# A nanobody against a DUF2442 domain-containing protein

The starting design is a 121-residue nanobody that sits against the strands of a DUF2442 domain-containing protein from Spirosomataceae. All structures and binding outcomes here are computed, not measured.

Target sequence: MTFPAITSVGGLGKYKLYITFADGVEGEVDLKHLADRGVFKIWEEQDIFDKVYIDPDTKSIAWNEQIDLCPDTFYLELRKMTFQEWQQQTNSYAYH

Starting design: QVQLVESGGGLVQAGGSLRLSCAASGFISGINIVAWYRQAPGKEREWVAAIVTRPGYTRYADSVKGRFTISRDNAKNTVYLQMNSLKPEDTAVYYCNVNYNEEGRISERYWGQGTQVTVSA

Predicted starting complex, target first:
């Protein structure tokens, strides 16, 4: 069972990203809740949030070698699904 | 390879207007987001505005909201920044920035060389 791959990411300012996925799902996600936590403090400290990219090896959403996020959580957020709902949907497809 | 050319900068009095252009050439079918940044002397570069090319979604920094408008001309592969009601605080070198994507492949961001905007009191 495999999530669609992320195909693009970009900054919309104020800790928001616009993300697209290979199946056409796309939208804005808000990361402000992470901005004052742990390693993500570097976004403000070094003003690098807008330098987001997709790591070509891992396909993660990244800001440097040390800071990345898995895009699957954002896919579920944009679909308004839980992981369990996604898992059930993909299993149902297999029984057609 | 993507090449970016900013233009439209200049000297203008406070209250005036300028329209900046960011023209992209080369292989651009994967460009999803075009953004404008600015950097004043002695300051960090700051984000100003962005447009998502499909569906044309736009966002603005609070400091320019209501005064600046970002738009694009798909036929010319050009993104514009219309800057109205300019203030001396808007004085900076303005840069455009794009994400370049090749059909499901990740690409690095590209920057132009910048265009100077100077707003006199």
């Amino acid at each position: 069972m495999t999530f669609p791959a992320i195909t693009s990411v970009g900054g919309l300012g104020k800790y928001k990203l616009y993300i697209t996925f290979a199946d056409g799902v796309e939208g804005e996600v808000d990361l402000k809740h992470l901005a004052d936590r742990g390693v993500f403090k570097i976004w403000e400290e070094q003003d690098i949030f807008d330098k987001v990219y997709i790591d070509p090896d891992t396909k993660s959403i990244a800001w440097n070698e040390q800071i990345d996020l898995c895009p699957d959580t954002f896919y579920l957020e944009l679909r308004k699904m839980t992981f369990q709902e996604w898992q059930q949907q993909t299993n149902s497809y297999a029984y057609h | 390879q993507v090449q970016l050319v900013e233009s439209g900068g200049g000297l203008v009095q406070a209250g005036g207007s300028l329209r900046l252009s960011c023209a992209a050439s080369g292989f651009i079918s994967g460009i999803n987001i075009v953004a404008w940044y600015r950097q004043a002397p002695g300051k960090e570069r700051e984000w100003v505005a962005a447009i998502v090319t499909r569906p044309g979604y736009t966002r603005y920094a609070d400091s320019v909201k209501g005064r600046f408008t970002i738009s694009r001309d798909n036929a010319k592969n050009t993104v514009y920044l219309q800057m109205n009601s300019l203030k001396p605080e808007d004085t900076a070198v303005y840069y455009c920035n794009v994400n370049y994507n090749e059909e499901g492949r990740i690409s690095e961001r590209y920057w132009g060389q910048g265009t100077q905007v100077t707003v006199s009191a």

Residues are numbered sequentially along each chain, not by an antibody scheme. Of the binder's three CDR loops, CDR1 rests I33 on target G10, and CDR3 lays R109 against target K51. In CDR2, V52 meets target Y18, while Y57 covers target L12, Y18 and E28 and hydrogen-bonds to the last. Binder R59 touches target L12 and K16 and forms a salt bridge with target E28. From the framework, W47 covers target L12 and G13, and Y37 hydrogen-bonds to target D50.

## CDR3 and CDR1 near target G10

Problem 1. Is the N99→D/I106→V design predicted to be a poorer binder than the starting design?

Solution. Yes, it is predicted to be poorer. Binder N99 grazes target V9 and G10, and binder I106 has no lasting contact. A charge beside that uncharged stretch may be costly, but the variant cannot be placed reliably, so the cause stays open.

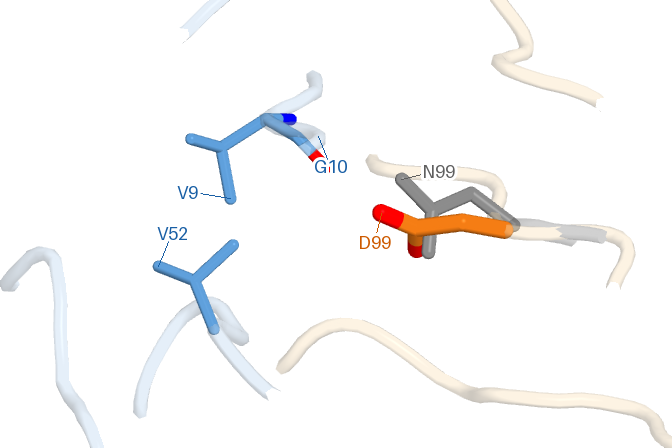
N99→D laid onto the earlier pose near target V9, G10 and V52, with the old side chain gray, the new orange and the target's residues blue. Here and below, any dashes link polar atoms that lie close in one sampled model; the discussion ignores those that don't recur across predictions.

Problem 2. In the computational model, does I33→M/R105→G tighten or loosen the complex?

Solution. It loosens the modelled complex, leaving no trustworthy pose. Binder I33 lies on target G10, whereas binder R105 has no regular partner. The longer methionine might fit less well, or glycine might make CDR3 too flexible.

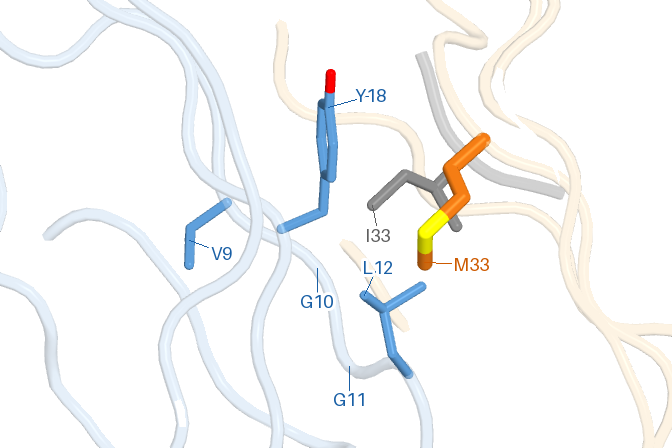
I33→M beside target V9 to L12 and Y18.

## CDR2 and target Y18

Problem 3. What consequence does V52→M/Y57→F have for predicted binding?

Solution. Predicted binding becomes weaker. Both original residues touch target Y18, and phenylalanine lacks the hydroxyl suited to bonding with target E28. That loss is a plausible cause, though the new pose is uncertain.

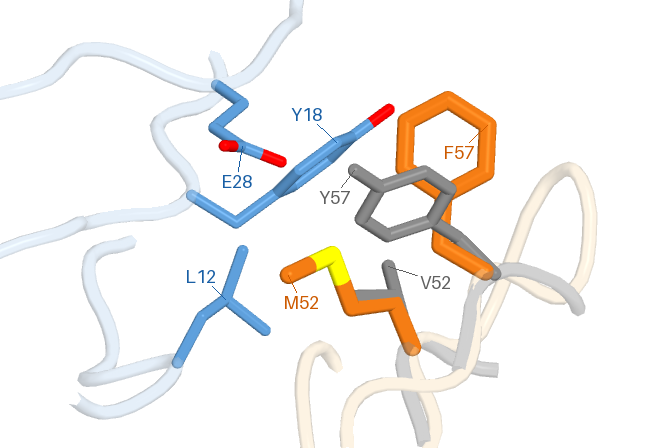
V52→M/Y57→F laid onto the earlier pose, with target L12, Y18 and E28.

Problem 4. Would V52→M/P55→M be expected to disrupt binding?

Solution. Yes, predicted binding is disrupted. Binder V52 rests on target Y18, and binder P55 brushes target Y18 and E26. Two flexible methionines may unsettle a compact loop, but no dependable pose shows this.

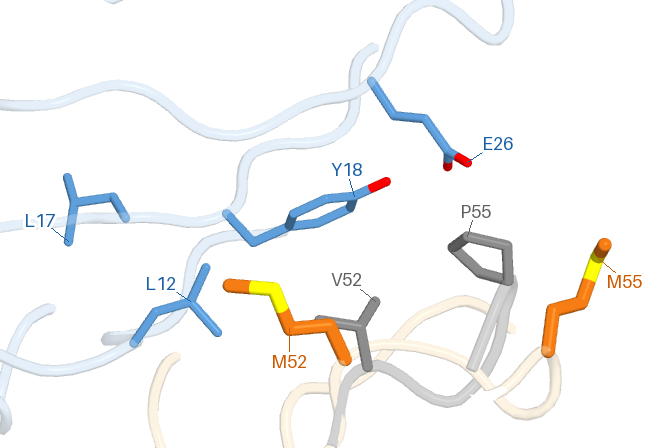
V52→M/P55→M laid onto the earlier pose, with target L12, L17, Y18 and E26.

Problem 5. Is the P55→N/Y57→R design a poorer predicted binder than the running best?

Solution. Yes, it is predicted to be poorer, and the starting design stays. Arginine could in principle pair with target E28, but it gives up the aromatic ring against target L12 and Y18. With the pose unresolved, neither replacement can be blamed alone.

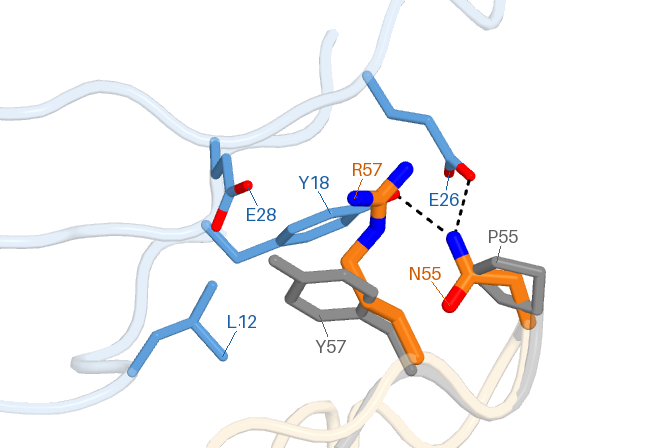
P55→N/Y57→R near target L12, Y18, E26 and E28.

## The CDR3 side of the interface

Problem 6. In the model, does I31→V/S107→P tighten or loosen the complex?

Solution. It tightens the modelled complex, and this design becomes the running best. Neither original residue holds a contact. Now binder P107 lies against target Y53, and binder V31 grazes target S8. Proline suits an aromatic partner and may also stiffen CDR3. Elsewhere, binder R45 gains salt bridges to target D47 and D50, and binder A50 meets target L12, so the benefit may be distributed.

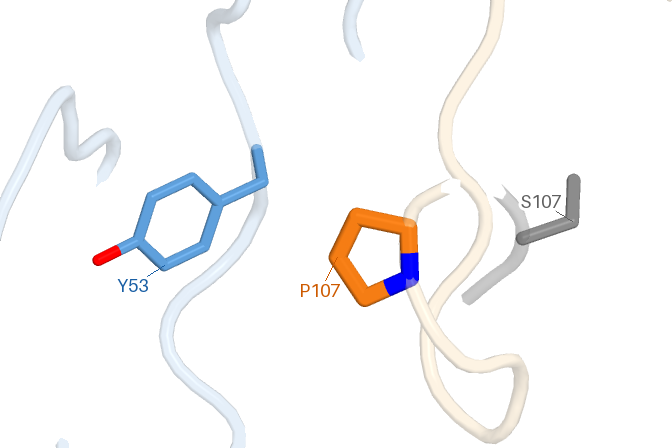
S107→P beside target Y53, with the old binder laid onto the new pose.

Problem 7. What does E103→S/R109→S do to predicted binding?

Solution. Predicted binding becomes stronger, and both replacements are carried forward. Binder S103 keeps the glutamate's backbone hydrogen bond with target T7 and nestles against target T7 and I54, but loses the salt bridge to target K59. Binder S109 gives up the arginine's contacts with target D50 and K51, including another salt bridge.

Binder P55 now presses on target Y18 and binder N101 on target V9, although binder A50 leaves target L12. A closer fit along the strands may outweigh the lost charge pairs.

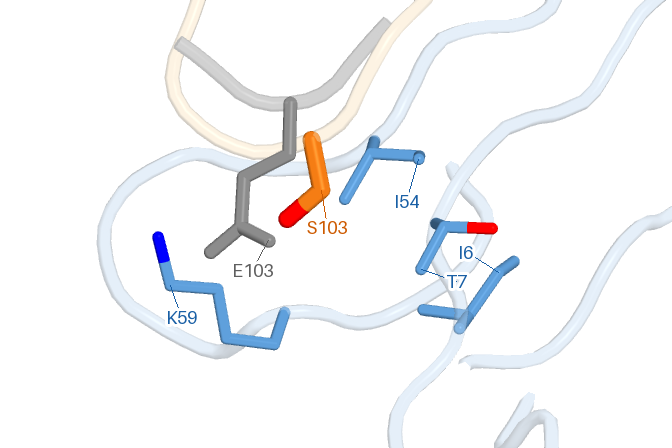
E103→S among target I6, T7, I54 and K59.

## CDR1 over the target's glycines

Problem 8. Would I33→M/E108→Q disrupt binding in the model?

Solution. Yes, modelled binding suffers. Binder I33 covers target G10 and L12, and methionine also reaches target G11 and Y18. Binder position 108 has no stable contact either way. The pose shifts, parting binder P55 from target Y18 and binder Y57 from target L12, while binder N101 loses a hydrogen bond to target V9. The extra reach may come at its neighbours' expense.

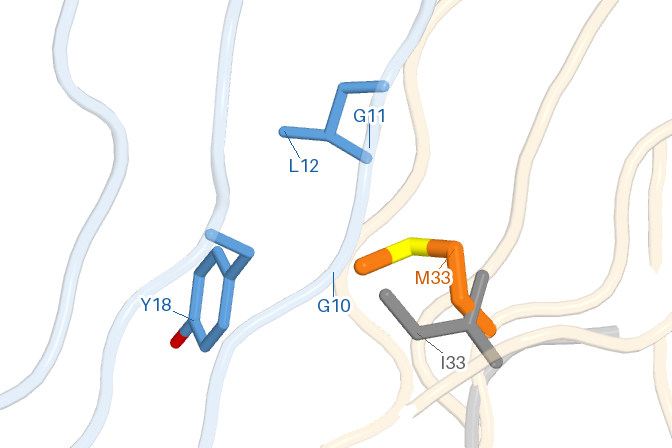
I33→M with target G10, G11, L12 and Y18.

Problem 9. Is the I33→M/V52→I design predicted to bind more poorly than the running best?

Solution. Yes, it is predicted to bind far more poorly. Binder I33 sits on target G10 and L12, and binder V52 on target Y18. Lengthening both may crowd this patch, although there is no reliable pose to check.

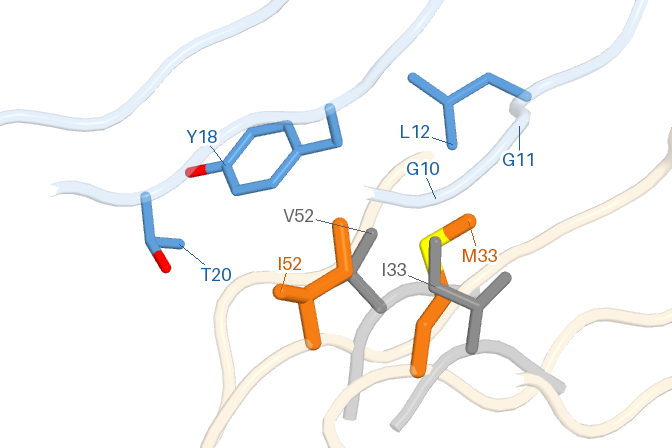
I33→M/V52→I near target G10 to L12, Y18 and T20.

Problem 10. Does I33→M/R54→S tighten or loosen the computed complex?

Solution. It loosens the computed complex greatly. Methionine adds target G11 to isoleucine's contacts, and neither residue at binder position 54 engages the target steadily. Binder R59 loses its packing with target L12, as does binder N101 with target V9, and binder E44 approaches the like-charged target E44. These changes look unfavorable but do not clearly explain so large a drop.

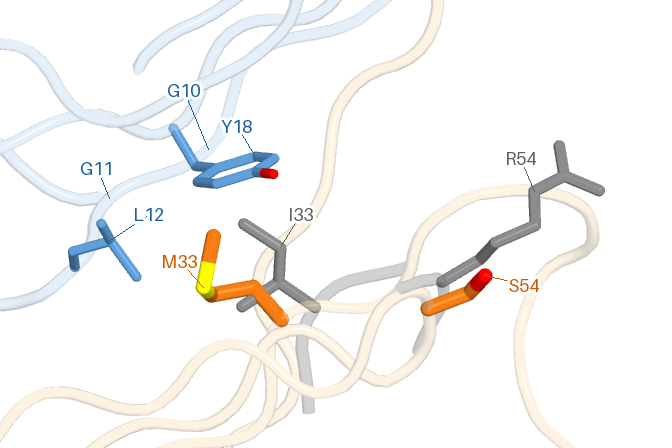
I33→M/R54→S with target G10, G11, L12 and Y18.

## The loops along the target's strands

Problem 11. What consequence does P55→N/S103→D have for computed binding?

Solution. Computed binding becomes stronger, giving a new running best. Where proline only leans on target Y18, binder N55 hydrogen-bonds to target Y18 and E26. Binder D103 keeps serine's contacts and restores the salt bridge to target K59, apparently combining a short side chain's fit with a useful charge.

Binder R54 also pairs with target E26, and binder V31 settles on target S8 and T20, while binder R59 loses its bridge to target E28. Either replacement, or both, could supply the gain.

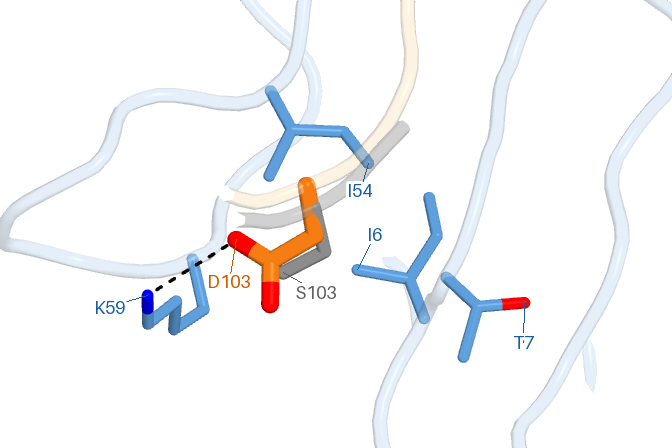
S103→D among target I6, T7, I54 and K59.

Problem 12. Would I33→M/E108→Q disrupt predicted binding in this new background?

Solution. Yes, predicted binding is disrupted again. Methionine keeps target G10 and L12 and adds target Y18, but binder V31 slips off target T20. Binder position 108 still has no regular partner, making methionine the likelier cause, though it is not tested alone.

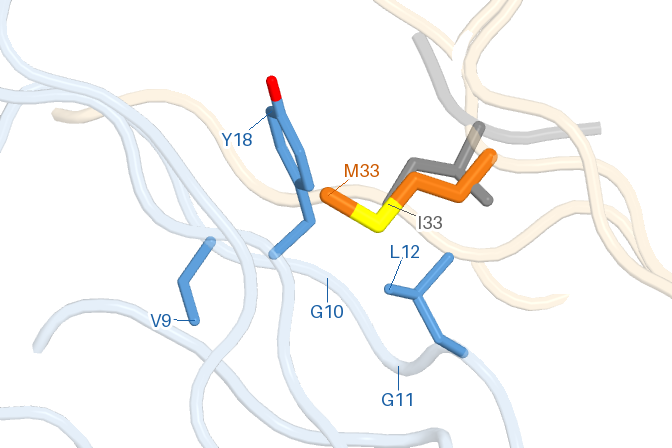
I33→M alongside target V9 to L12 and Y18.

Problem 13. Is the I33→H/R54→Y design expected to be a poorer binder than the running best?

Solution. Yes, it is expected to be far poorer, and its pose is unresolved. Histidine puts a polar ring where isoleucine meets target G10 and L12, and tyrosine cannot reproduce arginine's salt bridge with target E26. Both may contribute.

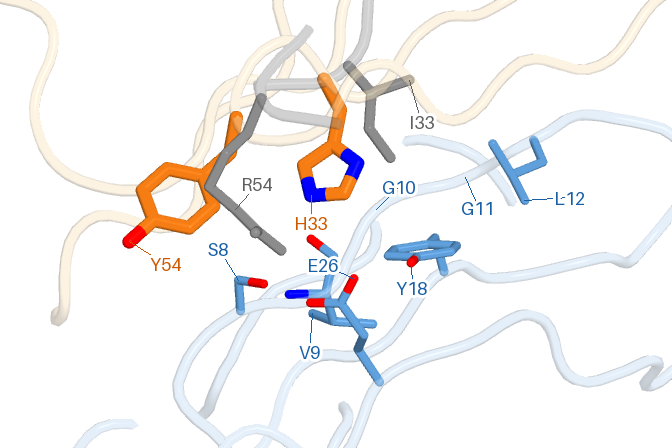
I33→H/R54→Y near target S8 to L12, Y18 and E26.

Problem 14. In the model, does N55→D/Y57→F tighten or loosen the complex?

Solution. It loosens the modelled complex sharply, with no credible pose. The original residues hydrogen-bond to target Y18, E26 and E28. Aspartate would bring negative charge toward the glutamates, and phenylalanine has no hydroxyl, suggesting that this acidic patch needs hydrogen-bond donors.

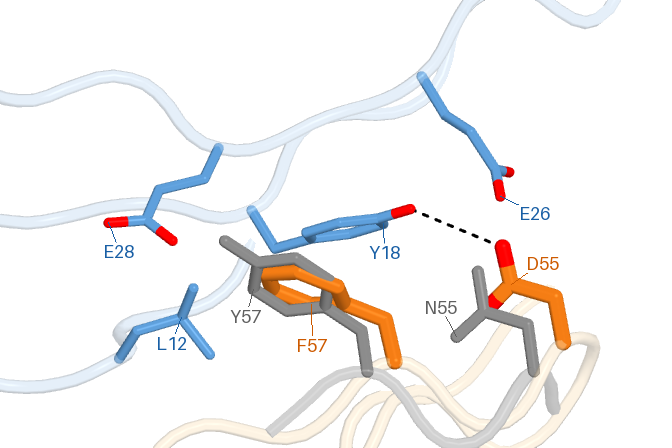
N55→D/Y57→F with target L12, Y18, E26 and E28.

Problem 15. How does R59→N/E102→V affect predicted binding?

Solution. Predicted binding becomes weaker. Asparagine removes the positive charge near target K16 and bonds to the backbone of target G13 as well as L12. Binder W47, A50 and D62 also gain contacts. However, binder V102 loses glutamate's light touch on target T7, S8 and I54, and binder N101 loses its hydrogen bonds and packing with target V9. That CDR3 attachment probably matters more than the gains.

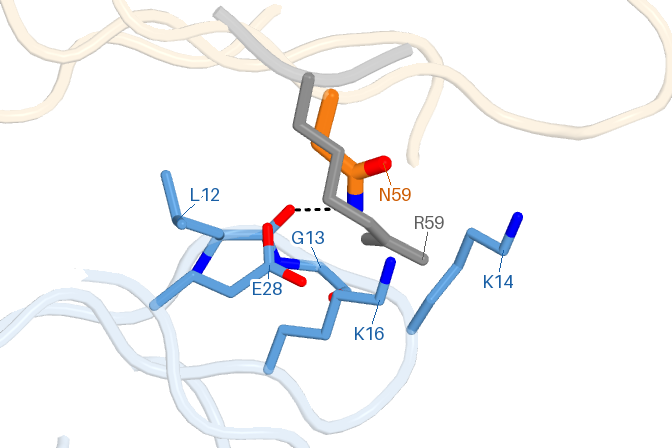
R59→N beside target L12, G13, K14, K16 and E28.

Problem 16. Would Y57→M/D103→H be expected to disrupt binding?

Solution. Yes, predicted binding is severely disrupted. Binder M57 still touches target L12 and Y18 but loses target E28. Binder H103 keeps none of aspartate's contacts with target T7, I54 and K59. The pose shifts, and binder V31 leaves target S8 and T20. Binder R59 regains its bridge to target E28, apparently too little to offset losses in all three loops.

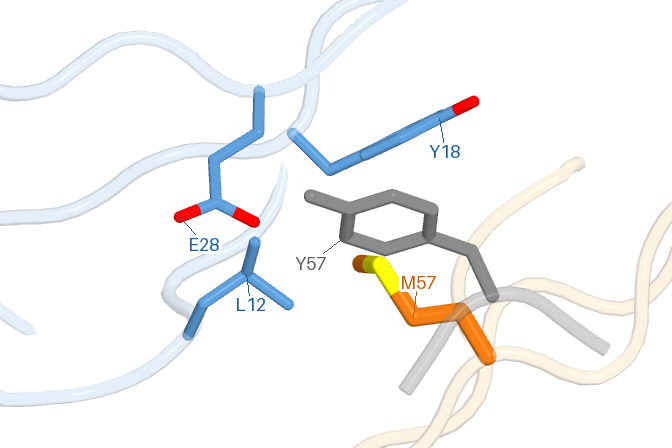
Y57→M with target L12, Y18 and E28.

## The whole interface

The overall best is the design from Problem 11, predicted to bind far better than the start, with moderate confidence in its modelled interface. It carries I31→V/P55→N/E103→D/S107→P/R109→S.

Final design: QVQLVESGGGLVQAGGSLRLSCAASGFISGVNIVAWYRQAPGKEREWVAAIVTRNGYTRYADSVKGRFTISRDNAKNTVYLQMNSLKPEDTAVYYCNVNYNEDGRIPESYWGQGTQVTVSA

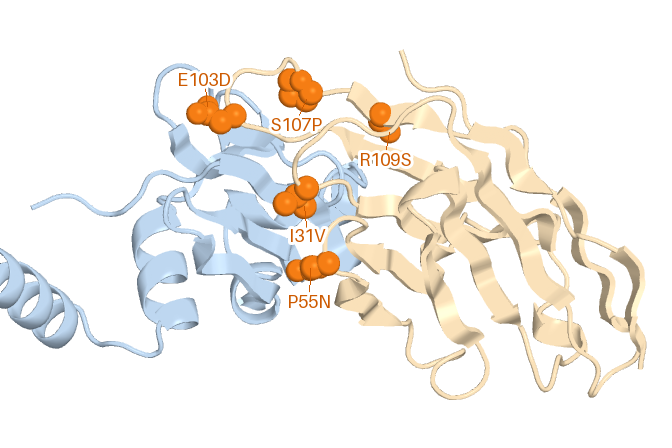
The final complex, with the target pale blue, the binder pale orange and side chains that differ from the start as orange spheres.

Because replacements come in pairs, preferences at single positions are inferences. In CDR3, the predictions favor backbone hydrogen bonds from binder N101 and D103 to target V9 and T7, a short acidic side chain at 103 facing target K59, and proline at 107 against target Y53.

In CDR2, they favor compact V52 on target Y18 and hydrogen-bond donors for target E26 and E28, supplied by binder R54, N55 and Y57. In CDR1, they favor branched hydrophobic residues: V31 on target S8 and T20, and I33 on target G10 and L12. Framework Y37 and W47 keep their starting contacts but are untested.

The predictions argue against methionine or histidine at binder position 33, longer side chains at 52, an acid at 55, replacing the tyrosine at 57, and new contacts that come at the cost of CDR3's hold on the target strand.